Client: The target is DnaJ homolog subfamily B member 9 from Artemia franciscana, with this sequence: MLNEEEPDYYEVLGVEPKADVKLIRAAYYRLAQTFHPDKNSSINSDQFQRISKAYTALSDPSLRAAYDSRRFLRITADSFLDKISLSEFEERELKLFYYSCRCGGLFQLGPIDDSDLQSSVVVNCDSCSIQILVEP

The starting minibinder is: SYLERRLEIALAQARELRAYLKRRIAAEGTPDPFLEFLLAIIEHQISVIKEDLENFEEVSDEDIVDNIELFEEFRDYVIDYLENN

Computed backbone of the complex, before any changes:
Amino acid sequence: MLNEEEPDYYEVLGVEPKADVKLIRAAYYRLAQTFHPDKNSSINSDQFQRISKAYTALSDPSLRAAYDSRRFLRITADSFLDKISLSEFEERELKLFYYSCRCGGLFQLGPIDDSDLQSSVVVNCDSCSIQILVEP
Amino acid sequence: SYLERRLEIALAQARELRAYLKRRIAAEGTPDPFLEFLLAIIEHQISVIKEDLENFEEVSDEDIVDNIELFEEFRDYVIDYLENN
């Protein structure tokens, strides 16, 4: 669902995405108590860093809001690619085509040569990880 | 009130535990990431308990009790850890 660089922090803490900060805090404190160096000495450092990173991201309202937006976008991208017709793009100078991403970035295609778009092509947003399928 | 007194006691205990952790960290020859991790949690619990005291009339009794009990569980864990390590 999420990549190695940003795992699903709710799964890391064992809470639901709708959990309030009180439940997130309780989960963090109780998970910390499961780390006993005598029992799990070889992997403890990675484990508590993992839960600390999740808590840092989810405990602050601004960081959590940003994380939830990225999580939503990644979950929906994994389901399917949105299909956008080239006719919905705004053509600008030099045969460049632009389409606004919901994240505030842009999808850019072109210059389209004499051969016109003959088949669907995947285009990435310039600002986030969203991909779309551009159809002729 | 009873809950307000419990918060005051919890805060005093949390501050004492923080001081003990800081002394233990200072006594180590090299940085210990796990002790730093425990200290960070205690610092956060101190902040939560202080906020409950400052806003005592506005915070529900249930939330206050939950915060105290979360601290007491963690306190007992840290004391046990420090006594055996």
């Amino acid at each position: 669902m999420l990549n190695e660089e940003e795992p699903d922090y709710y799964e890391v803490l064992g809470v639901e995405p709708k959990a309030d900060v009180k439940l997130i805090r309780a989960a963090y404190y109780r998970l910390a108590q499961t780390f006993h160096p005598d029992k799990n000495s070889s992997i403890n450092s990675d484990q508590f860093q993992r839960i600390s990173k999740a808590y840092t991201a989810l405990s602050d309202p601004s960081l959590r809001a940003a994380y939830d937006s990225r999580r939503f976008l990644r979950i929906t991208a994994d389901s399917f690619l949105d299909k956008i017709s080239l006719s919905e793009f705004e053509e600008r100078e030099l045969k460049l085509f632009y389409y606004s991403c919901r994240c505030g970035g842009l999808f850019q295609l072109g210059p389209i040569d004499d051969s016109d778009l003959q088949s669907s092509v995947v285009v990435n947003c310039d600002s986030c990880s969203i991909q779309i399928l551009v159809e002729p | 009130s009873y809950l307000e007194r419990r918060l005051e006691i919890a805060l005093a205990q949390a501050r004492e535990l923080r001081a003990y952790l800081k002394r233990r960290i200072a006594a180590e020859g090299t940085p210990d990431p796990f002790l730093e991790f425990l200290l960070a949690i205690i610092e956060h619990q101190i902040s939560v308990i202080k906020e409950d005291l400052e806003n005592f009339e506005e915070v529900s009794d249930e939330d206050i009790v939950d915060n105290i009990e979360l601290f007491e569980e963690f306190r007992d864990y840290v004391i046990d850890y420090l006594e055996n390590n």

Consultant: All structures and binding effects here are computed predictions, not measurements.

Client: After Phe74His+Tyr77Phe, does the binder attach to the target better than before?

Consultant: No, it is predicted to attach less well. Both edits swap rings in the binder's third helix, but neither version has a reliable placement on the target, so contacts cannot explain the drop. The starting design stays the baseline.

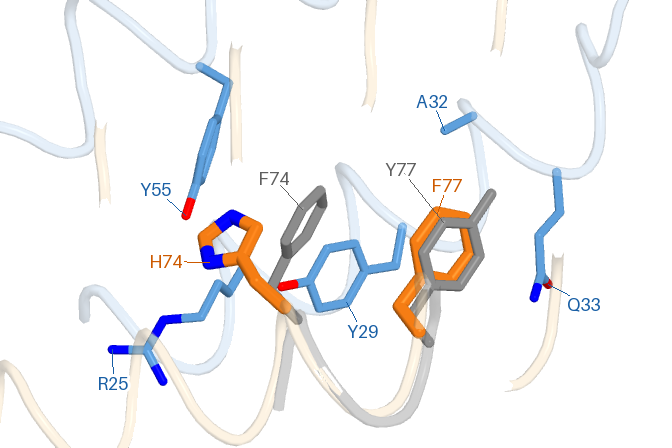
Phe74His+Tyr77Phe near target Tyr29, Ala32 and Gln33, with the old binder laid onto the new pose, old side chains gray, new ones orange and target residues blue. In every panel, a dashed line is a polar contact in that particular model; some don't hold up in repeat predictions, and the text doesn't count them.

Client: Does Phe34Tyr+Lys50Glu compromise binding relative to the baseline?

Consultant: No, it is a large predicted improvement, and becomes the baseline. The binder now has a well-defined position. Its Tyr34, in the second helix, hydrogen-bonds to the backbone of target Ala32 and nestles against Ala32, Phe35, His36, Pro37 and Phe48. Binder Glu50 makes no lasting contact. The added hydroxyl is a plausible cause, though this pair cannot isolate it.

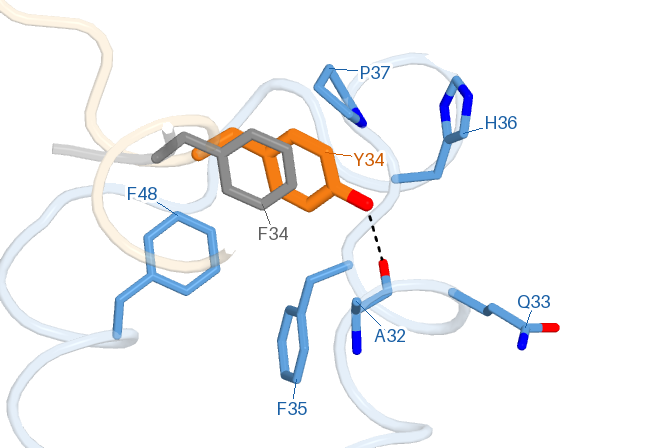
Phe34Tyr among target Ala32, Phe35, His36, Pro37 and Phe48.

Client: Is the effect of His44Asp on affinity positive, negative or null?

Consultant: Positive, in the predictions. In the second helix, histidine rested against target Tyr28 and Tyr55. Aspartate hydrogen-bonds to target Tyr29 and Tyr55, and its carboxylate probably suits their hydroxyls better. Binder Pro33 and Tyr34 also reach target Ile43, and binder Phe37 meets target Ala32. This is the new baseline.

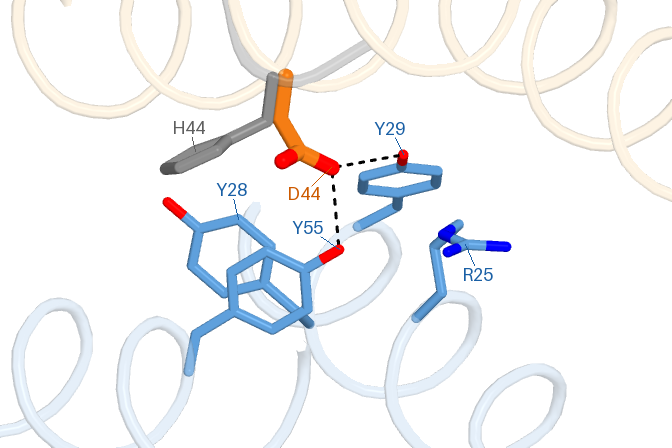
His44Asp with target Tyr28, Tyr29 and Tyr55.

Client: Is Tyr34Phe+Leu38Met harmful or helpful?

Consultant: Harmful, going by the predictions, so the baseline stands. Without the hydroxyl, binder residue 34 loses its hydrogen bond to target Ala32 and touches only Pro37 and Phe48. Binder Leu38 grazed Ala32, while methionine finds no regular partner. The lost bond is the likelier cause, but either edit could contribute.

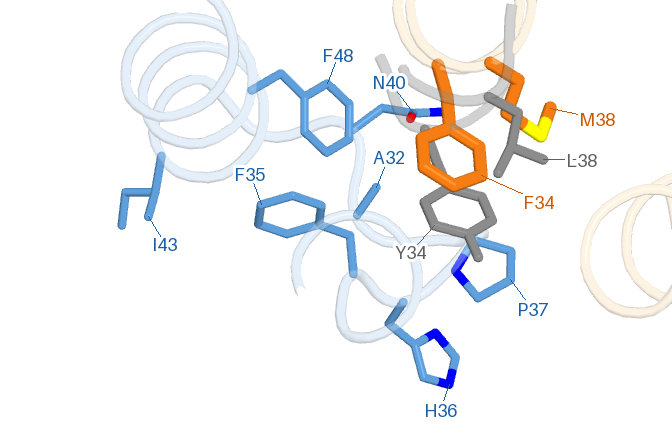
Tyr34Phe+Leu38Met near target Ala32, Pro37 and Phe48.

Client: Is this a worse binder after Ile41Ser+Tyr81Asn?

Consultant: Yes, it is predicted to bind worse, and both edits are dropped. Binder Ile41 lay against target Tyr28 and Tyr29, and binder Tyr81 against target His36 and Pro37. The small polar replacements only brush the surface, presumably covering those rings poorly. Binder Tyr34 also loses hold of target Ala32.

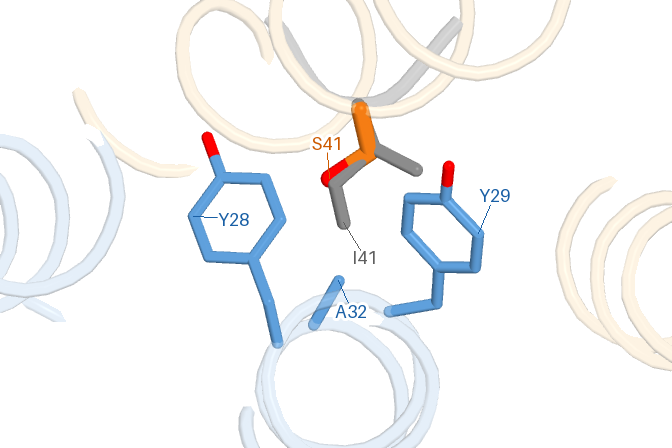
Ile41Ser beside target Tyr28, Tyr29 and Ala32.

Client: Does the binder attach better after Glu36Tyr+Gln45Glu?

Consultant: No, far less well in the model, and the baseline stays. In the second helix, Glu36 touched target Phe48 and Gln45 touched target Tyr29. Now the binder cannot be placed reliably. Added bulk at 36 or a negative charge beside binder Asp44 might be responsible, but no new contacts can settle it.

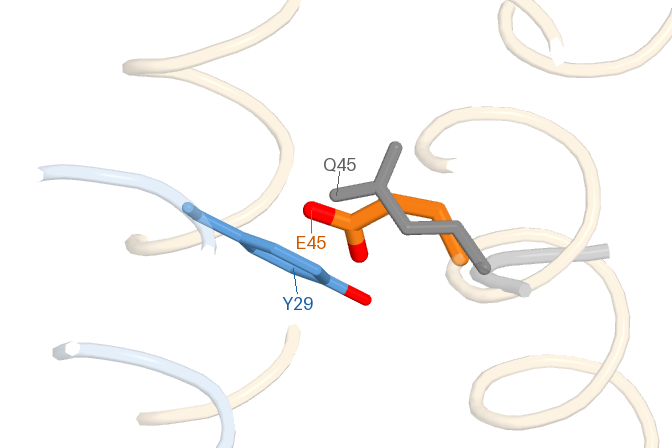
Gln45Glu beside target Tyr29.

Client: Does Ile41Tyr+Glu62Pro compromise binding?

Consultant: Yes, severely, by prediction, so neither edit is kept. The binder's position again becomes uncertain. Tyrosine may be too large where isoleucine fitted against target Tyr28 and Tyr29. Binder Glu62 only skimmed target Lys22, but proline there could disturb the third helix.

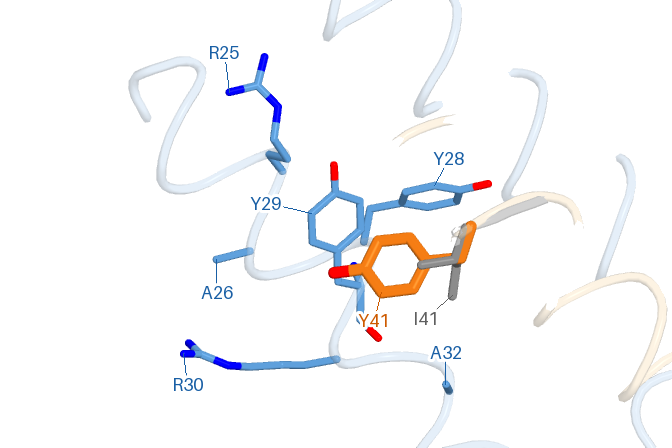
Ile41Tyr near target Tyr28 and Tyr29, with the variant laid onto the earlier design's pose.

Client: What effect does Asp66Val+Ile79Thr have on affinity?

Consultant: A positive predicted effect, making this the baseline. In the third helix, Asp66 formed a salt bridge with target Lys22, whereas valine simply leans against that lysine. Neither isoleucine nor threonine at binder position 79 keeps contact with the target. These contacts do not explain the gain.

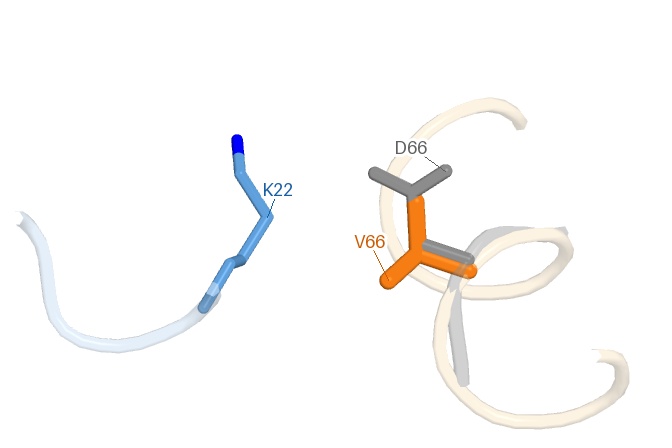
Asp66Val beside target Lys22.

Client: Does Tyr34Asn harm or help?

Consultant: It harms predicted binding greatly and is discarded. Tyrosine bonded to the target's Ala32 backbone and touched Phe35, His36, Pro37 and Ile43, while asparagine meets only Phe48. Binder Tyr77 loses its own hydrogen bond to target Ala32 too. As a lone edit, this shows that position 34 matters, and suggests polarity cannot replace the ring's reach.

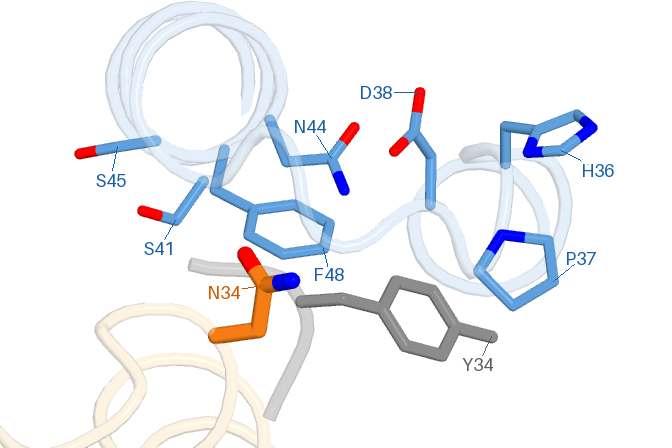
Tyr34Asn near target His36, Pro37 and Phe48.

Client: Is the binder worse after Tyr34Asp+Gln45Arg?

Consultant: Yes, it is expected to bind far worse, and the baseline holds. No dependable arrangement emerges. A short, charged aspartate seems ill suited to the tyrosine's largely nonpolar niche, though replacing binder Gln45, which touched target Tyr29, may add to the damage.

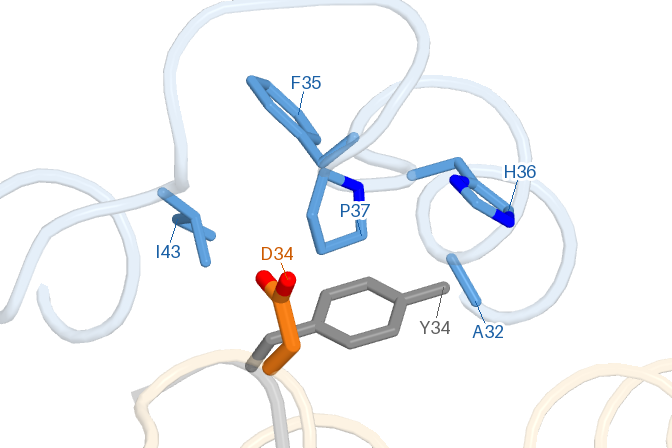
Tyr34Asp near target Ala32, Phe35 and Pro37, with the variant laid onto the earlier design's pose.

Client: Does Leu38Phe make the binder attach better?

Consultant: No, it attaches less well in the model, so leucine stays. Leucine only grazed target Ala32, and phenylalanine gains no stable contact. Meanwhile binder Tyr34 loses its bond to Ala32, and binder Phe37 leaves target Leu31. The ring probably unsettles its neighbours in the second helix.

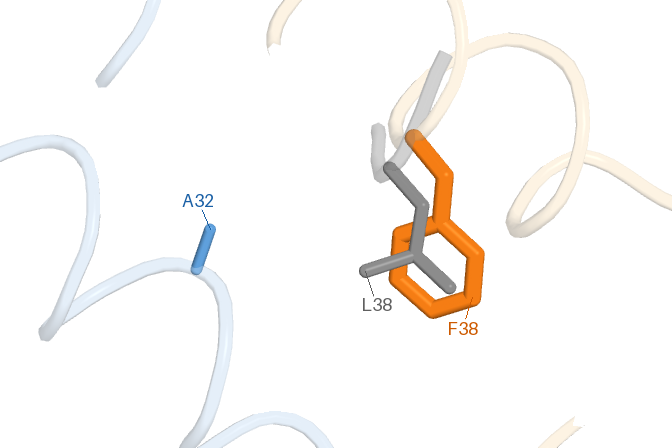
Leu38Phe near target Ala32.

Client: Does Tyr34Met compromise binding?

Consultant: Yes, the predictions say it does, and the baseline is unchanged. Methionine touches target Phe35 and Phe48 but lacks the tyrosine's hydrogen bond to Ala32. Binder Tyr77 shifts its own bond from the backbone of target Ala32 to that of Phe35. The loss is milder than with asparagine, perhaps because some nonpolar bulk remains.

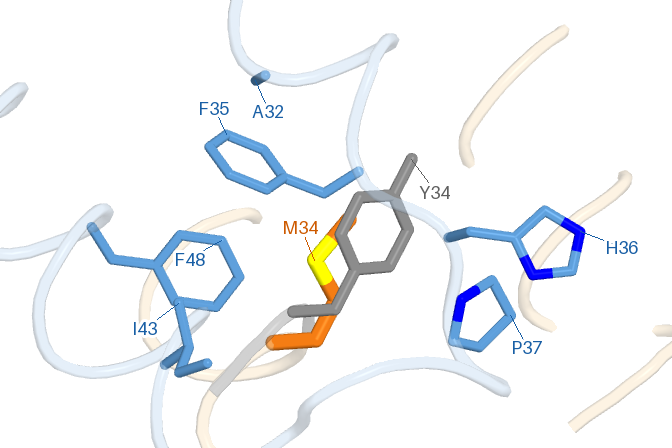
Tyr34Met among target Ala32, Phe35, Ile43 and Phe48.

Client: Is the effect of Asn67Asp+Tyr77Phe positive, negative or null?

Consultant: Negative for predicted affinity, so neither carries forward. Binder Asn67 hydrogen-bonded to target Arg25, and aspartate hardly reaches it despite the complementary charge. Binder Phe77 still lies against target Ala32, Gln33 and His36, but has no hydroxyl for the Ala32 backbone. Either lost bond in the third helix could account for the drop.

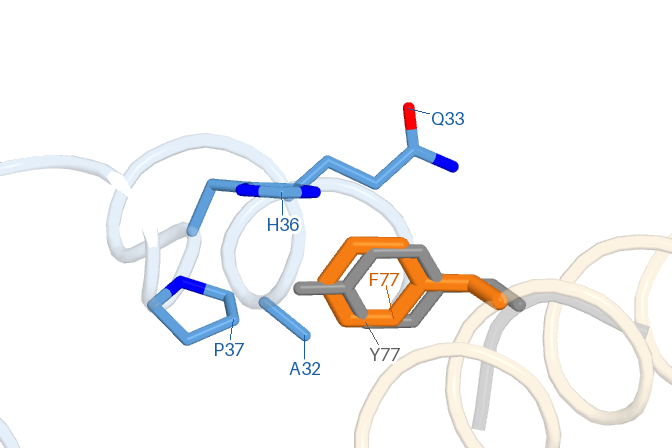
Tyr77Phe against target Ala32, Gln33 and His36.

Client: Is Tyr20Arg+Val66Asp harmful or helpful?

Consultant: Neither, apparently: predicted binding is about the same, and the baseline stays. Position 20, in the binder's first helix, has no consistent target contact either way. Binder Asp66 trades valine's nonpolar contact for the salt bridge to target Lys22 again. This cautions against crediting valine alone for the earlier gain.

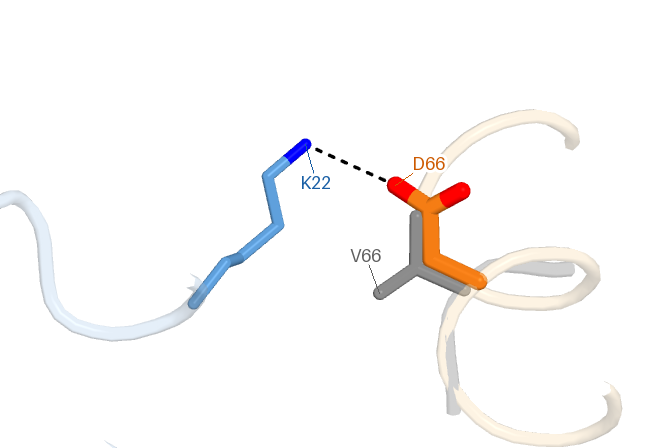
Val66Asp beside target Lys22.

Client: Is it a worse binder with Tyr34His?

Consultant: Yes, computed binding is weaker, so tyrosine is retained. Histidine keeps target Phe35 and Ile43 but gives up His36, Pro37 and the bond to Ala32. Binder Tyr77 and Tyr81 also part from target His36. A smaller polar ring seems unable to span the site.

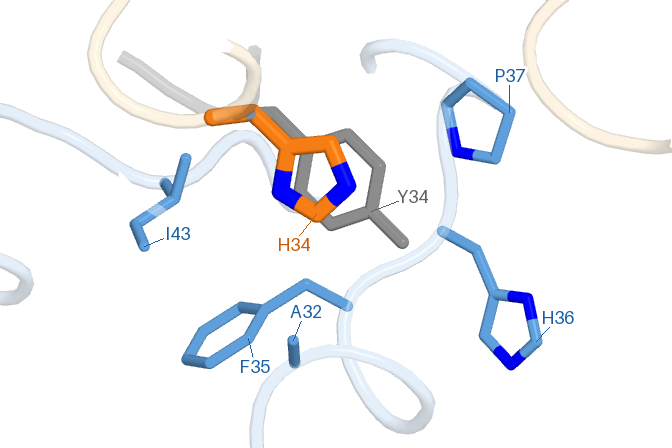
Tyr34His among target Ala32, Phe35, His36, Pro37 and Ile43.

Client: After Ile41Val+Glu73Arg, is attachment better?

Consultant: No, it is predicted to be poorer, and both edits are set aside. Binder Val41 still touches target Tyr28 and Tyr29. Binder Arg73 forfeits glutamate's salt bridge to target Arg30 and may repel it. Binder Tyr34 and Tyr77 both slip off target Ala32, and either edit could be behind that.

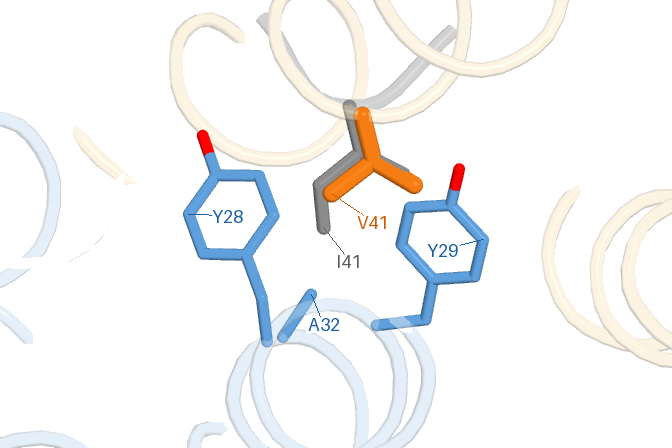
Ile41Val beside target Tyr28, Tyr29 and Ala32.

Client: Does Glu73Asp compromise binding?

Consultant: No, it roughly matches the baseline in the predictions, and glutamate stays. The shorter acid loses the salt bridge to target Arg30, so that bridge looks dispensable. The previous design's drop therefore more likely came from the positive charge at 73 or the smaller side chain at 41.

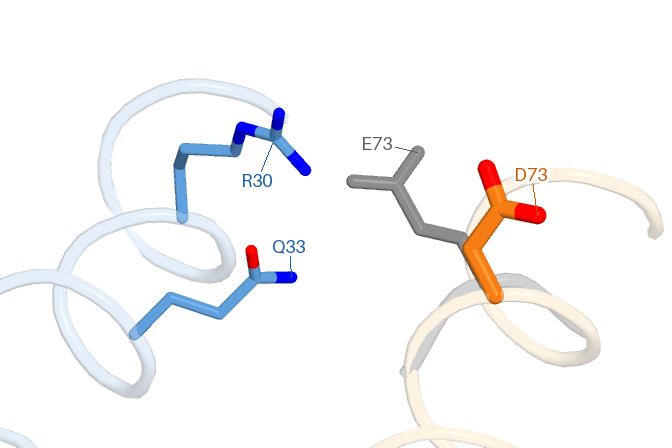
Glu73Asp near target Arg30 and Gln33.

Client: What is the effect of Leu70Val+Tyr81His on affinity?

Consultant: Strongly negative, as modelled, so the baseline remains. In the third helix, Leu70 covered target Ala26 and Tyr29, while valine reaches only Tyr29. Binder His81 gains a hydrogen bond to target His36 but loses tyrosine's contact with Pro37, and binder Tyr34 lets go of target Ala32. The new bond apparently cannot offset the lost coverage.

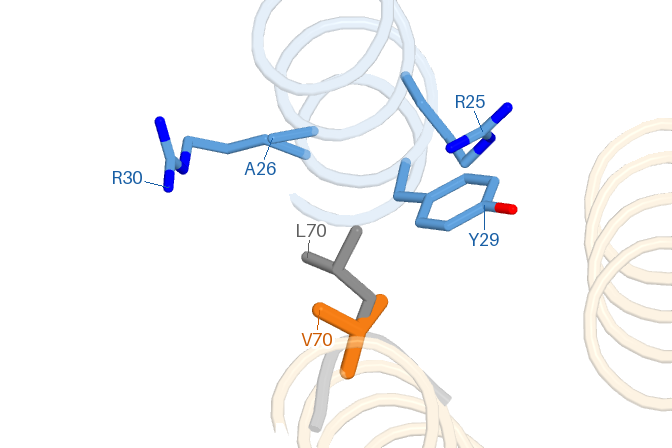
Leu70Val near target Ala26 and Tyr29.

Client: Is Asp63Ser+Phe74Leu harmful or helpful?

Consultant: Very harmful, according to the predictions, and it is not adopted. Serine loses binder Asp63's salt bridge to target Lys22, and leucine loses binder Phe74's light contact with target Tyr29 and Ala32. Binder Glu73 also separates from target Arg30. The third helix may sit less securely, though the blame cannot be divided.

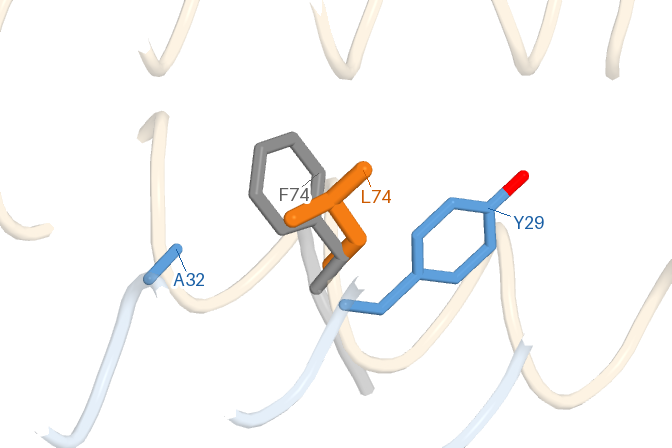
Phe74Leu near target Tyr29 and Ala32.

Client: Which design is best overall?

Consultant: The one carrying Phe34Tyr+His44Asp+Lys50Glu+Asp66Val+Ile79Thr. It is predicted to bind far better than the start, with a confidently modelled interface. Its sequence is: SYLERRLEIALAQARELRAYLKRRIAAEGTPDPYLEFLLAIIEDQISVIEEDLENFEEVSDEDIVVNIELFEEFRDYVTDYLENN

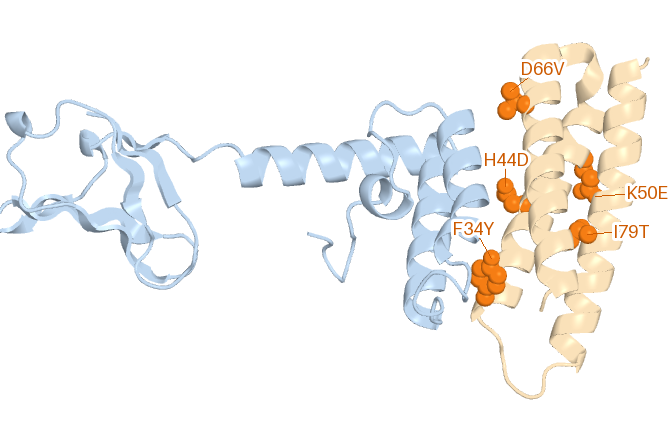
The whole final complex, with the target pale blue, the binder pale orange and side chains that differ from the start as orange spheres.

Client: What does this target want from a binder?

Consultant: The predictions favor second and third helices that cover the target's helix around Tyr29 and Ala32 and the loop that follows. The firmest evidence, from single edits, supports tyrosine at binder position 34, bonding to the target's Ala32 backbone and touching Phe35, His36 and Pro37, and aspartate at 44, bonding to target Tyr29 and Tyr55.

Paired edits suggest keeping mid-sized nonpolar side chains at binder Ile41 and Leu70 against target Tyr29, and tyrosines at 77 and 81 against target His36. They also lean toward binder Asp63 for target Lys22 and binder Asn67 for target Arg25. Binder Phe37 sits among target Tyr28, Leu31, Ile43, Phe48 and Ile51, though no edit tests it.

The predictions argue against replacing binder Tyr34, putting a ring at 38 and, less certainly, shrinking or enlarging Ile41. Salt bridges need judging individually, since those from binder positions 66 and 73 appear optional.